Binding a YwpF-like protein with a helical minibinder

The target is a YwpF-like protein from Bacillaceae, possibly a single domain of it. Its binding site is a surface of beta strands and neighbouring loops, with both nonpolar and charged side chains.

Target sequence: MKTFRLVSIQLLLMQQDKINTRIVPLKEGLIINREETDKSWLIEAVVPTDDKEFFQEKQDRKETVVLEVIITDRNNEPAMMTGTVRDTIMLEDSISVMIDAKMAASKDDVSNLILEGVIEDGYTGDALLKEFSDRKEDHVRWSKKLAERIYNELPV

Starting binder, 91 residues: HLTEEEKRRRERNRRALIRALEVIKKIVVPEIEDRGLARRVKATFDDAISRLRALENGRQVMREFLLNNETAEHLDDDATILLLRLKPQQN

The two are predicted to dock like this:
């Protein structure tokens, strides 16, 4: 197994057919590559006690959530993951949340998602290339689109 | 403000963590064919155990232990999950 620093974590949550971002203040974190053939990762995130009921509910219901994480260096590009809460452990002034996670998309998957949207919106020629480039740089926009797709494809 | 029950629970947790490291070390180190690597991995376990016995900040000790990938690469899934669950809350 290979362990990396987890620098930040956010949740992209489907609420009434809309993606809302939940920022999770991270006191400390680890993200571990399980080196499995199924692209499995293990996250330990130390977060405020205020989030206890939220993570406990996700654990109890075995719900899949979309995560956006920054690994190792604050300047790294965010990675999109799906995760399920494995465990929630009370600490003195915080909780330790253990999450089973997988990478949600490759770079090619993101590019295809963006291109599909640009074509669907009717862009062609040079305008298509400019719009694709603009959307690719707009991480917030395409990450929400990706999260919508992920949630819509999950089993009930 | 820790109660006496909380102090005893933390001490039991610390001892369990030390024991887990000793057991895992005993399984992992003999399987390493490279003798130099085996000595370094053993030293990483022994350092963490010694620091925990000296009542150093156990969460920080275990964070540093797990981030040492020369040793962490030899841990399996069950061992890694166990050590994460046993990380002390605070000294």
């Amino acid at each position: 197994m290979k362990t990396f620093r987890l620098v930040s974590i956010q949740l992209l949550l489907m609420q009434q057919d809309k993606i809302n971002t939940r920022i999770v203040p991270l006191k400390e974190g680890l993200i571990i590559n399980r080196e499995e053939t199924d692209k499995s990762w293990l996250i330990e995130a130390v977060v405020p006690t205020d989030d206890k009921e939220f993570f406990q509910e996700k654990q109890d219901r075995k719900e899949t959530v979309v995560l956006e994480v920054i690994i190792t260096d604050r300047n790294n590009e965010p990675a999109m993951m799906t995760g399920t809460v494995r465990d929630t452990i009370m600490l003195e002034d915080s909780i330790s949340v253990m999450i089973d996670a997988k990478m949600a998309a490759s770079k090619d998957d993101v590019s295809n998602l963006i291109l599909e949207g640009v074509i669907e919106d009717g862009y062609t020629g040079d305008a298509l290339l400019k719009e694709f480039s603009d959307r690719k740089e707009d991480h917030v926009r395409w990450s929400k689109k990706l999260a919508e797709r992920i949630y819509n494809e999950l089993p009930v | 403000h820790l109660t006496e029950e909380e102090k005893r629970r933390r001490e039991r947790n610390r001892r369990a963590l030390i024991r887990a490291l000793e057991v895992i070390k005993k399984i992992v180190v003999p399987e390493i064919e490279d003798r130099g690597l085996a000595r370094r991995v053993k030293a990483t376990f022994d350092d963490a155990i010694s620091r925990l016995r000296a009542l150093e900040n156990g969460r920080q000790v275990m964070r540093e232990f797990l981030l040492n990938n020369e040793t962490a690469e030899h841990l399996d899934d069950d061992a890694t999950i166990l050590l994460l669950r046993l990380k002390p809350q605070q000294n």

All structures and binding outcomes here are computational estimates, and none has been measured. Each trial is compared with the parent sequence, meaning the best design so far. Substitutions always refer to the binder.

Binder R63, in helix 3, lies against target L30, hydrogen bonds to the backbone of target G29 and sits near the like charge of target R5. Binder Q90, in a loop, grazes target E92. What happens to binding with R63→K + Q90→D? Predicted binding decreases. K63 forms a salt bridge with target E28 but loses the G29 and L30 contacts and remains near R5, while D90 makes no lasting contact. Arginine's broad, hydrogen-bonding tip may fit better here, though either substitution could be responsible.

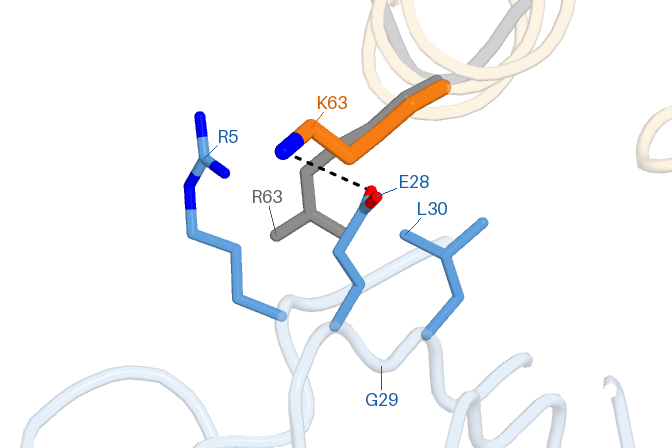
R63→K beside target R5, E28, G29 and L30, with the old side chain gray, the new one orange and target residues blue. The close-ups each come from a single predicted structure, whose polar contacts are dashed; a bond that most other predictions lack is treated as absent in the text.

Binder R10, in helix 1, forms a salt bridge with target E92. Binder L66, in helix 3, touches target L30 and hydrogen bonds through its backbone to target T3. Is R10→H + L66→R favourable or unfavourable? Strongly unfavourable, by prediction. The variant has no reliable bound arrangement, so its contacts cannot be read. Weakening a charge pair or placing a charge against L30 could each do harm.

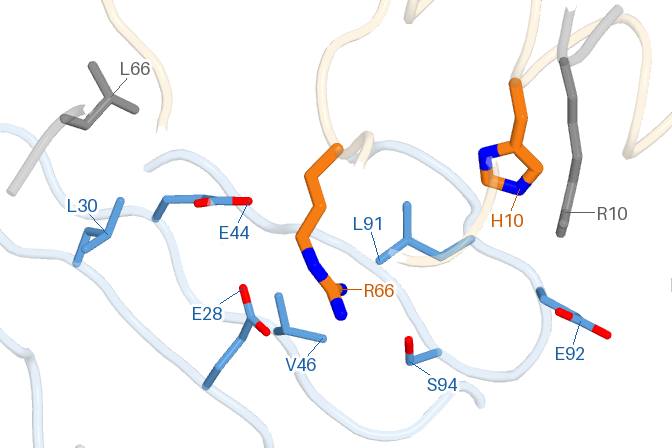
R10→H + L66→R laid onto the parent's pose, with target E28, L30, E44, V46, L91, E92 and S94.

Binder L67, in helix 3, nestles among target T3, F4, R5 and L30. Does the L67→Y variant gain or lose predicted affinity? It is predicted to lose a great deal. Tyrosine touches the same four residues and binder I81 picks up target R86, but binder L66 loses target L30. The ring may be too bulky to let the helix settle.

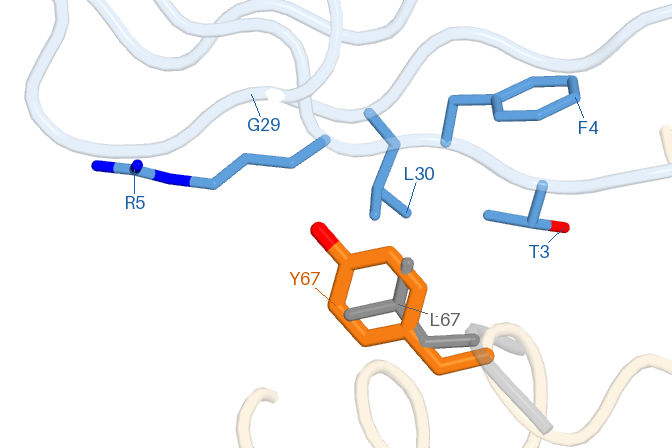
L67→Y with target T3, F4, R5, G29 and L30.

With binder L67 in that same niche and binder I81, in helix 5, resting on target M98, would L67→F + I81→V be expected to raise or lower binding? The prediction is a sharp drop. F67 keeps leucine's four partners, and V81 touches target R86 and M98, but binder R63 and L66 both lose target L30. The valine's share is unknown, yet the resemblance to tyrosine suggests that the trouble is the ring, with or without a hydroxyl.

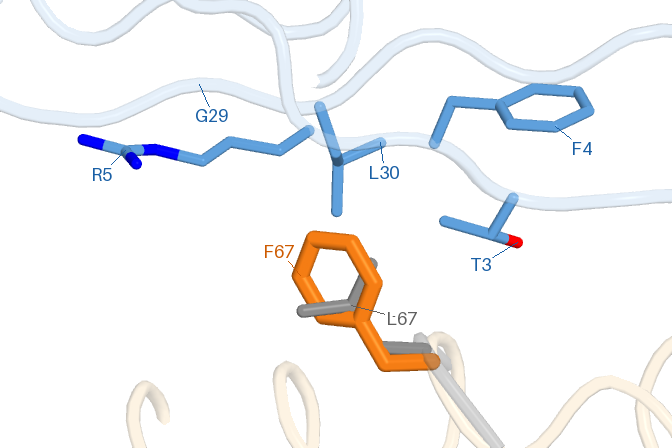
L67→F with target T3, F4, R5, G29 and L30.

Binder A72, in helix 4, only brushes target M1 and T3, and binder P88, in helix 5, has no consistent partner. What does A72→M + P88→A do to binding? Predicted binding increases, and this becomes the parent sequence. M72 lies against target M1, with a hydrogen bond between their backbones, and A88 meets target I89. Binder R59 loses its salt bridges to target E28 and E44. Added nonpolar contact probably outweighs that loss, and removing proline may steady the helix, but neither substitution can be credited alone.

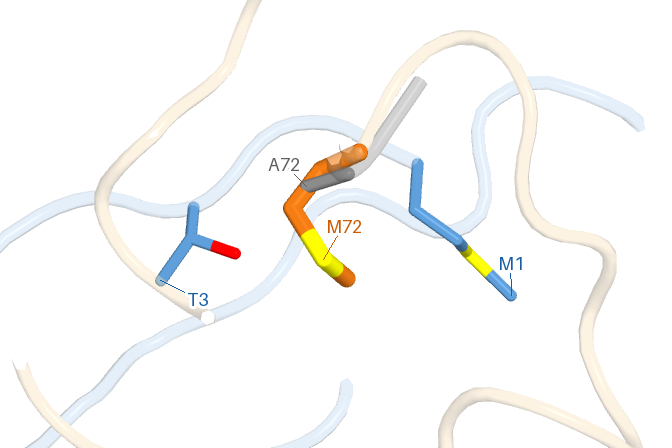
A72→M with target M1 and T3.

Binder T80, in helix 5, rests against target M1. Is T80→V favourable or unfavourable? Favourable in the prediction, so V80 joins M72 and A88 in the parent sequence. Valine keeps the M1 contact, while binder M72 now reaches target I32 and binder I81 reaches target R86. Valine has nearly threonine's shape, with a methyl in place of the hydroxyl, which probably suits a methionine neighbour better.

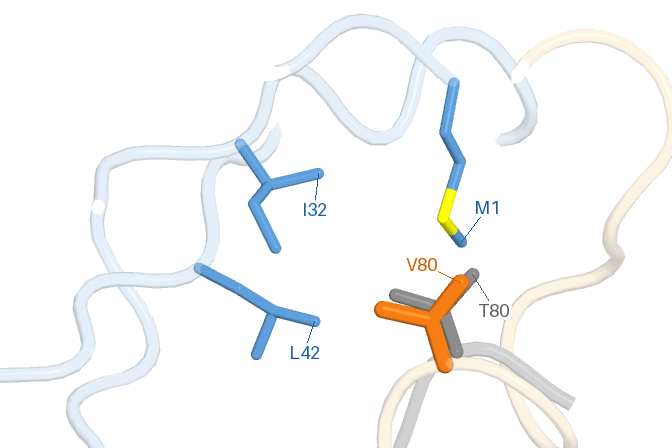
T80→V with target M1, I32 and L42.

Binder L37, in helix 2, makes no regular contact with the target. Does the L37→R variant gain or lose modelled affinity? Neither; predicted affinity is about the same, and the parent stays. R37 also finds no partner, which likely explains the result. Elsewhere, binder R63 gains contact with target E28, and binder E73 loses its backbone hydrogen bond to target M1.

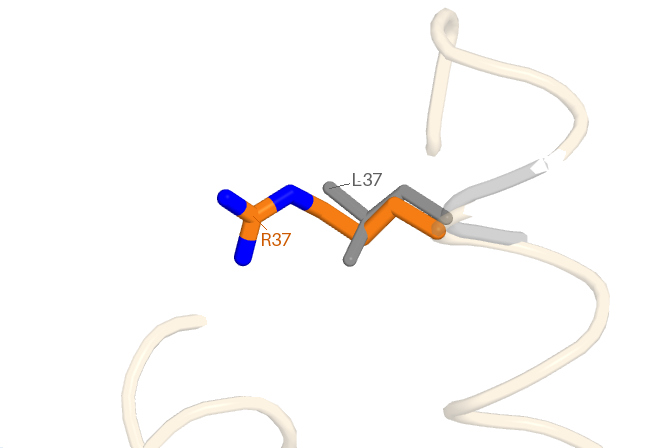
L37→R, with no target residue near enough to draw.

Binder Q89, in helix 5, has no settled target contact in the current parent. Would Q89→L be predicted to raise or lower binding? Neither; it is expected to leave binding unchanged. Leucine only skims target I89, probably burying too little surface to matter.

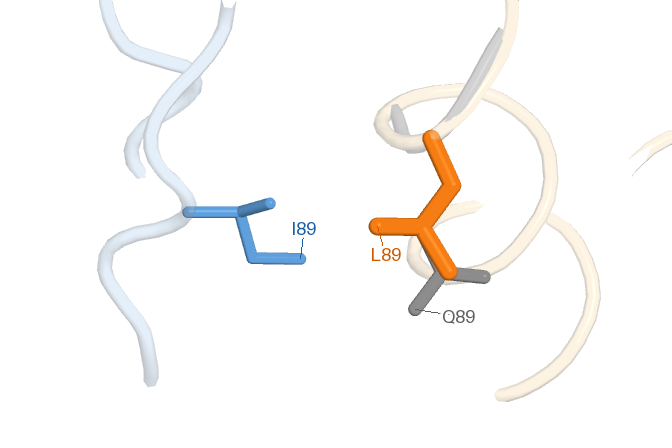
Q89→L with target I89.

Binder E73, in helix 4, shares a backbone-to-backbone hydrogen bond with target M1. What happens with E73→A? Predicted binding stays put. A73 touches M1 only lightly, so neither the glutamate side chain nor that bond seems essential.

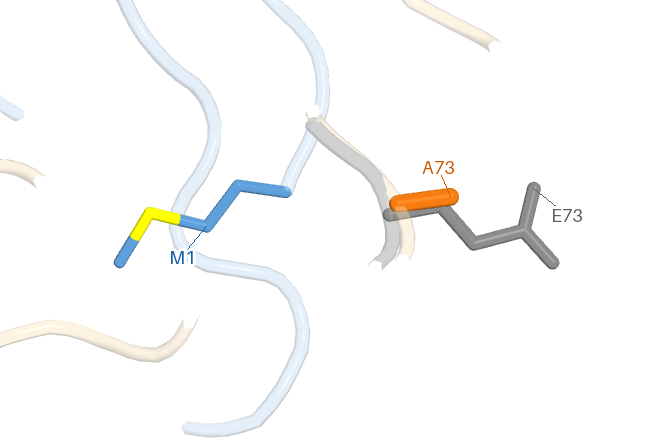
E73→A with target M1.

Binder A79 sits in helix 5 without a stable target partner. Is A79→Q favourable or unfavourable? Neither; it looks neutral in the model. Glutamine finds no partner either. Although it adjoins binder V80, one step along a helix turns a side chain about 100 degrees, probably away from the target here.

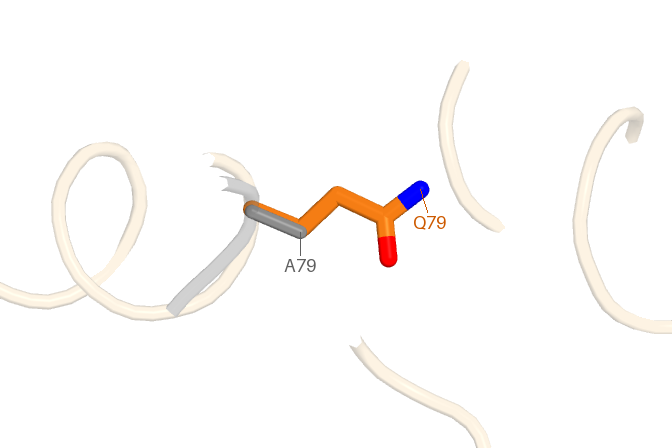
A79→Q, with no target residue near enough to draw.

Binder R8, in helix 1, has no persistent target contact, like binder A79. Is the R8→A + A79→Q variant expected to gain or lose affinity? Neither; computed affinity hardly changes. Both new residues stay clear of the target, suggesting that this arginine's charge contributes little.

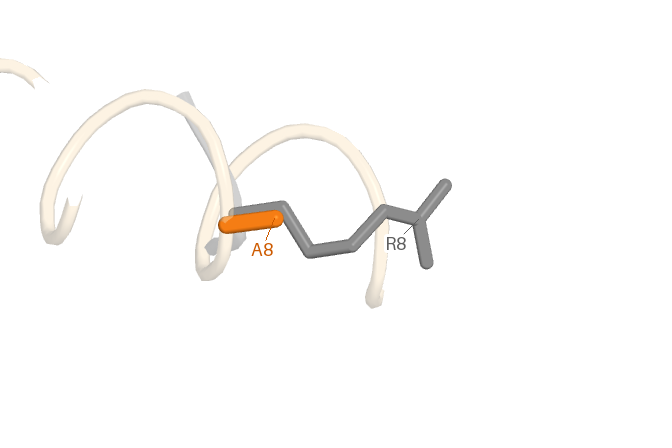
R8→A, with no target residue near enough to draw.

Binder K25, in helix 1, does not engage the target, while binder E73 has its backbone bond to target M1. Would K25→R + E73→A be expected to raise or lower binding? Most likely neither. R25 gains no partner, and binder I81 loses target R86. This time A73 keeps the bond to M1, a reminder that a backbone contact need not depend on the side chain.

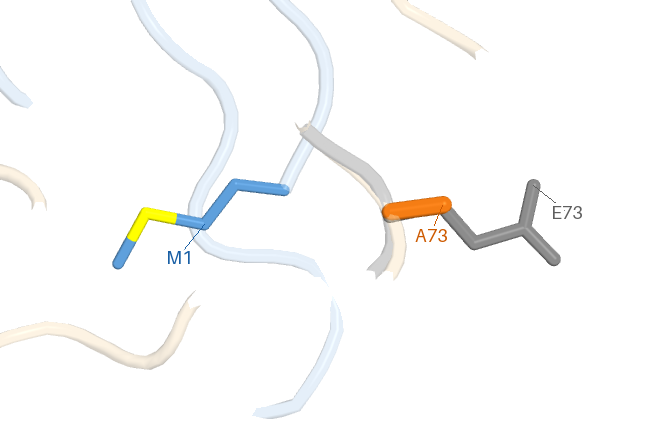
E73→A with target M1.

Binder D76, in the loop before helix 5, just brushes target M1. How does binding respond to D76→T? It is predicted to hold level. Threonine touches M1 just as faintly, so the negative charge seems unimportant here.

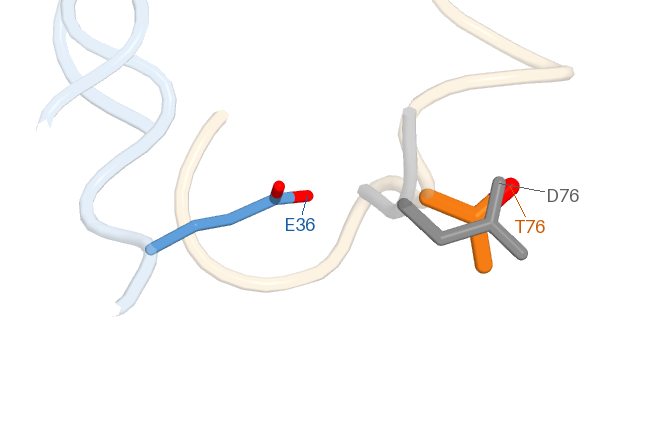
D76→T with target E36.

Binder D78 and Q89, both in helix 5, lack lasting target contacts. Is D78→A + Q89→L favourable or unfavourable? Neither; the prediction is neutral. A78 has no partner, and L89 again grazes target I89. Binder R63 gains target E28 while binder R85 loses target I89, with little apparent net effect.

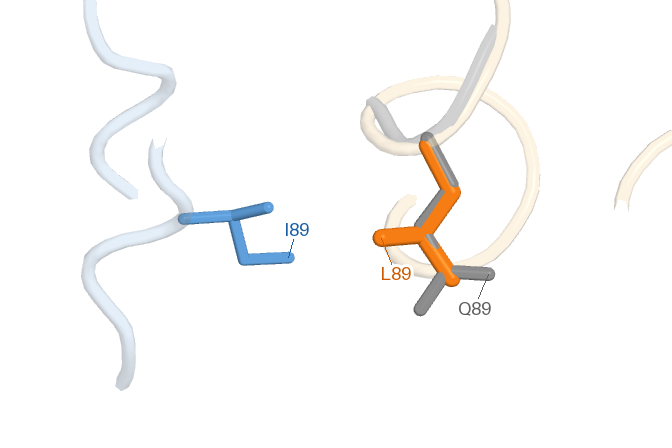
Q89→L with target I89.

Binder L67 still touches target T3, F4, R5 and L30. Does the L67→I variant gain or lose computed affinity? It loses predicted affinity, though less drastically than the aromatic variants did against their parent. Isoleucine keeps only L30. It is the same size as leucine but branches nearer the backbone, so this niche appears to select for shape as well as size.

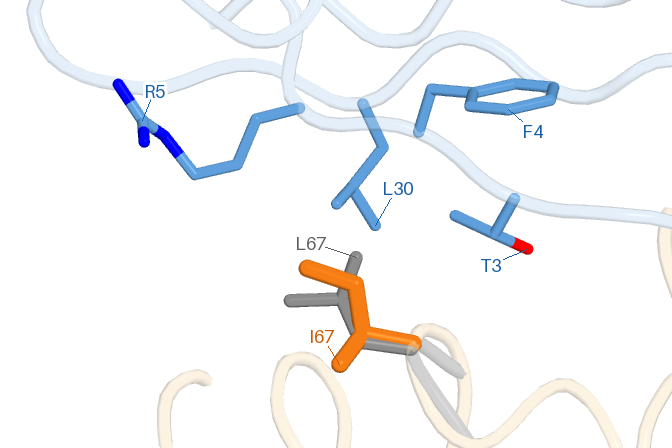
L67→I with target T3, F4, R5 and L30.

Binder L52, in helix 2, has no regular target partner. Would L52→V be predicted to raise or lower binding? Neither; binding is expected to stay about the same. Valine also remains off the interface, and the contact that binder R63 gains with target E28 brings no evident benefit.

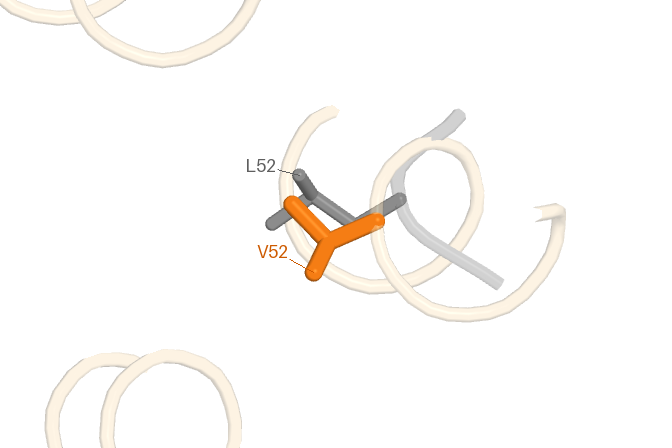
L52→V, with no target residue near enough to draw.

In helix 5, binder R85 forms a salt bridge with target D87, touches target I89 and sits near the like charge of target R86. Binder K87 forms salt bridges with target E28 and E44. What happens with R85→K + K87→M? Predicted binding decreases. K85 only skims target D87, I89 and M98, while M87 touches E44 but cannot pair with its charge. Binder R59 regains target E44, but binder M72 and E73 lose their backbone bonds to target M1, and binder I81 loses target M98. The missing salt bridges are a likely cause, though the two substitutions cannot be separated.

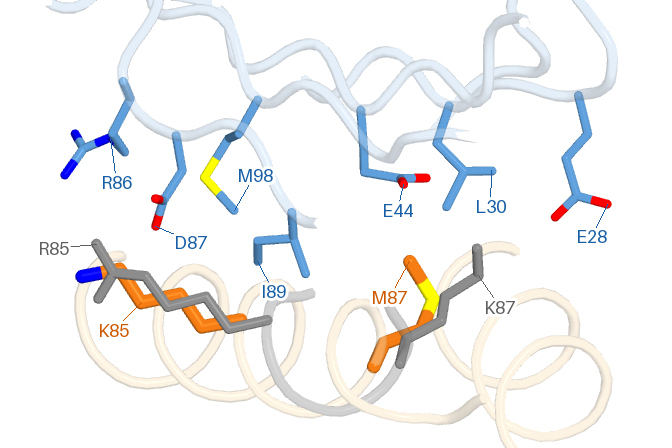
R85→K + K87→M with target E28, L30, E44, R86, D87, I89 and M98.

The best design overall carries A72→M + T80→V + P88→A. It has a confidently modelled interface and is predicted to bind far better than the starting binder.

Final sequence: HLTEEEKRRRERNRRALIRALEVIKKIVVPEIEDRGLARRVKATFDDAISRLRALENGRQVMREFLLNNETMEHLDDDAVILLLRLKAQQN

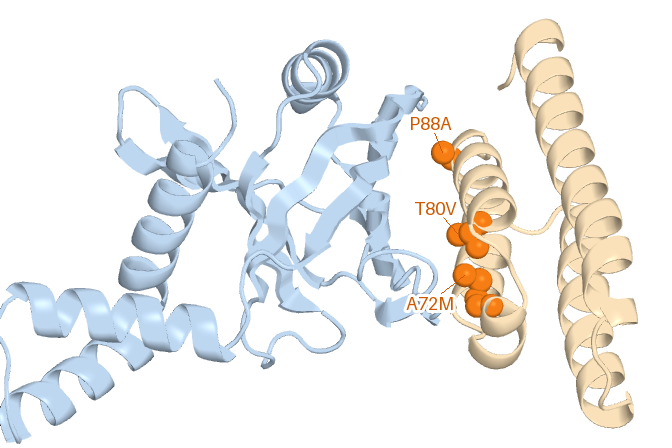
The final complex, with the target pale blue, the binder pale orange and the side chains that differ from the start as orange spheres.

For this target, the predictions favour a nonpolar centre supported by charge pairs. Binder position 67 is best served by leucine, fitted against target T3, F4, R5 and L30, with binder L66 and R63 also covering L30. Around target M1, they favour valine at binder position 80 and methionine at 72, the latter tested only alongside alanine at 88, which meets target I89. Binder I81 and L84 cover target M98, and binder N69 and D77 supply polar links to target T3 and R34, though these roles rest mainly on the modelled structure.

The predictions also favour keeping binder R10, R85 and K87 opposite the target's acidic E92, D87, and E28 with E44, respectively, although each was changed only as part of a pair. Avoid aromatic rings or isoleucine at binder position 67, and be wary of a charge at 66 or of shortening arginine to lysine at 63 or 85. The substitutions tried at binder positions 8, 25, 37, 52, 73, 76, 78, 79 and 89 leave predicted binding about the same, so these offer room for variation but little evident gain.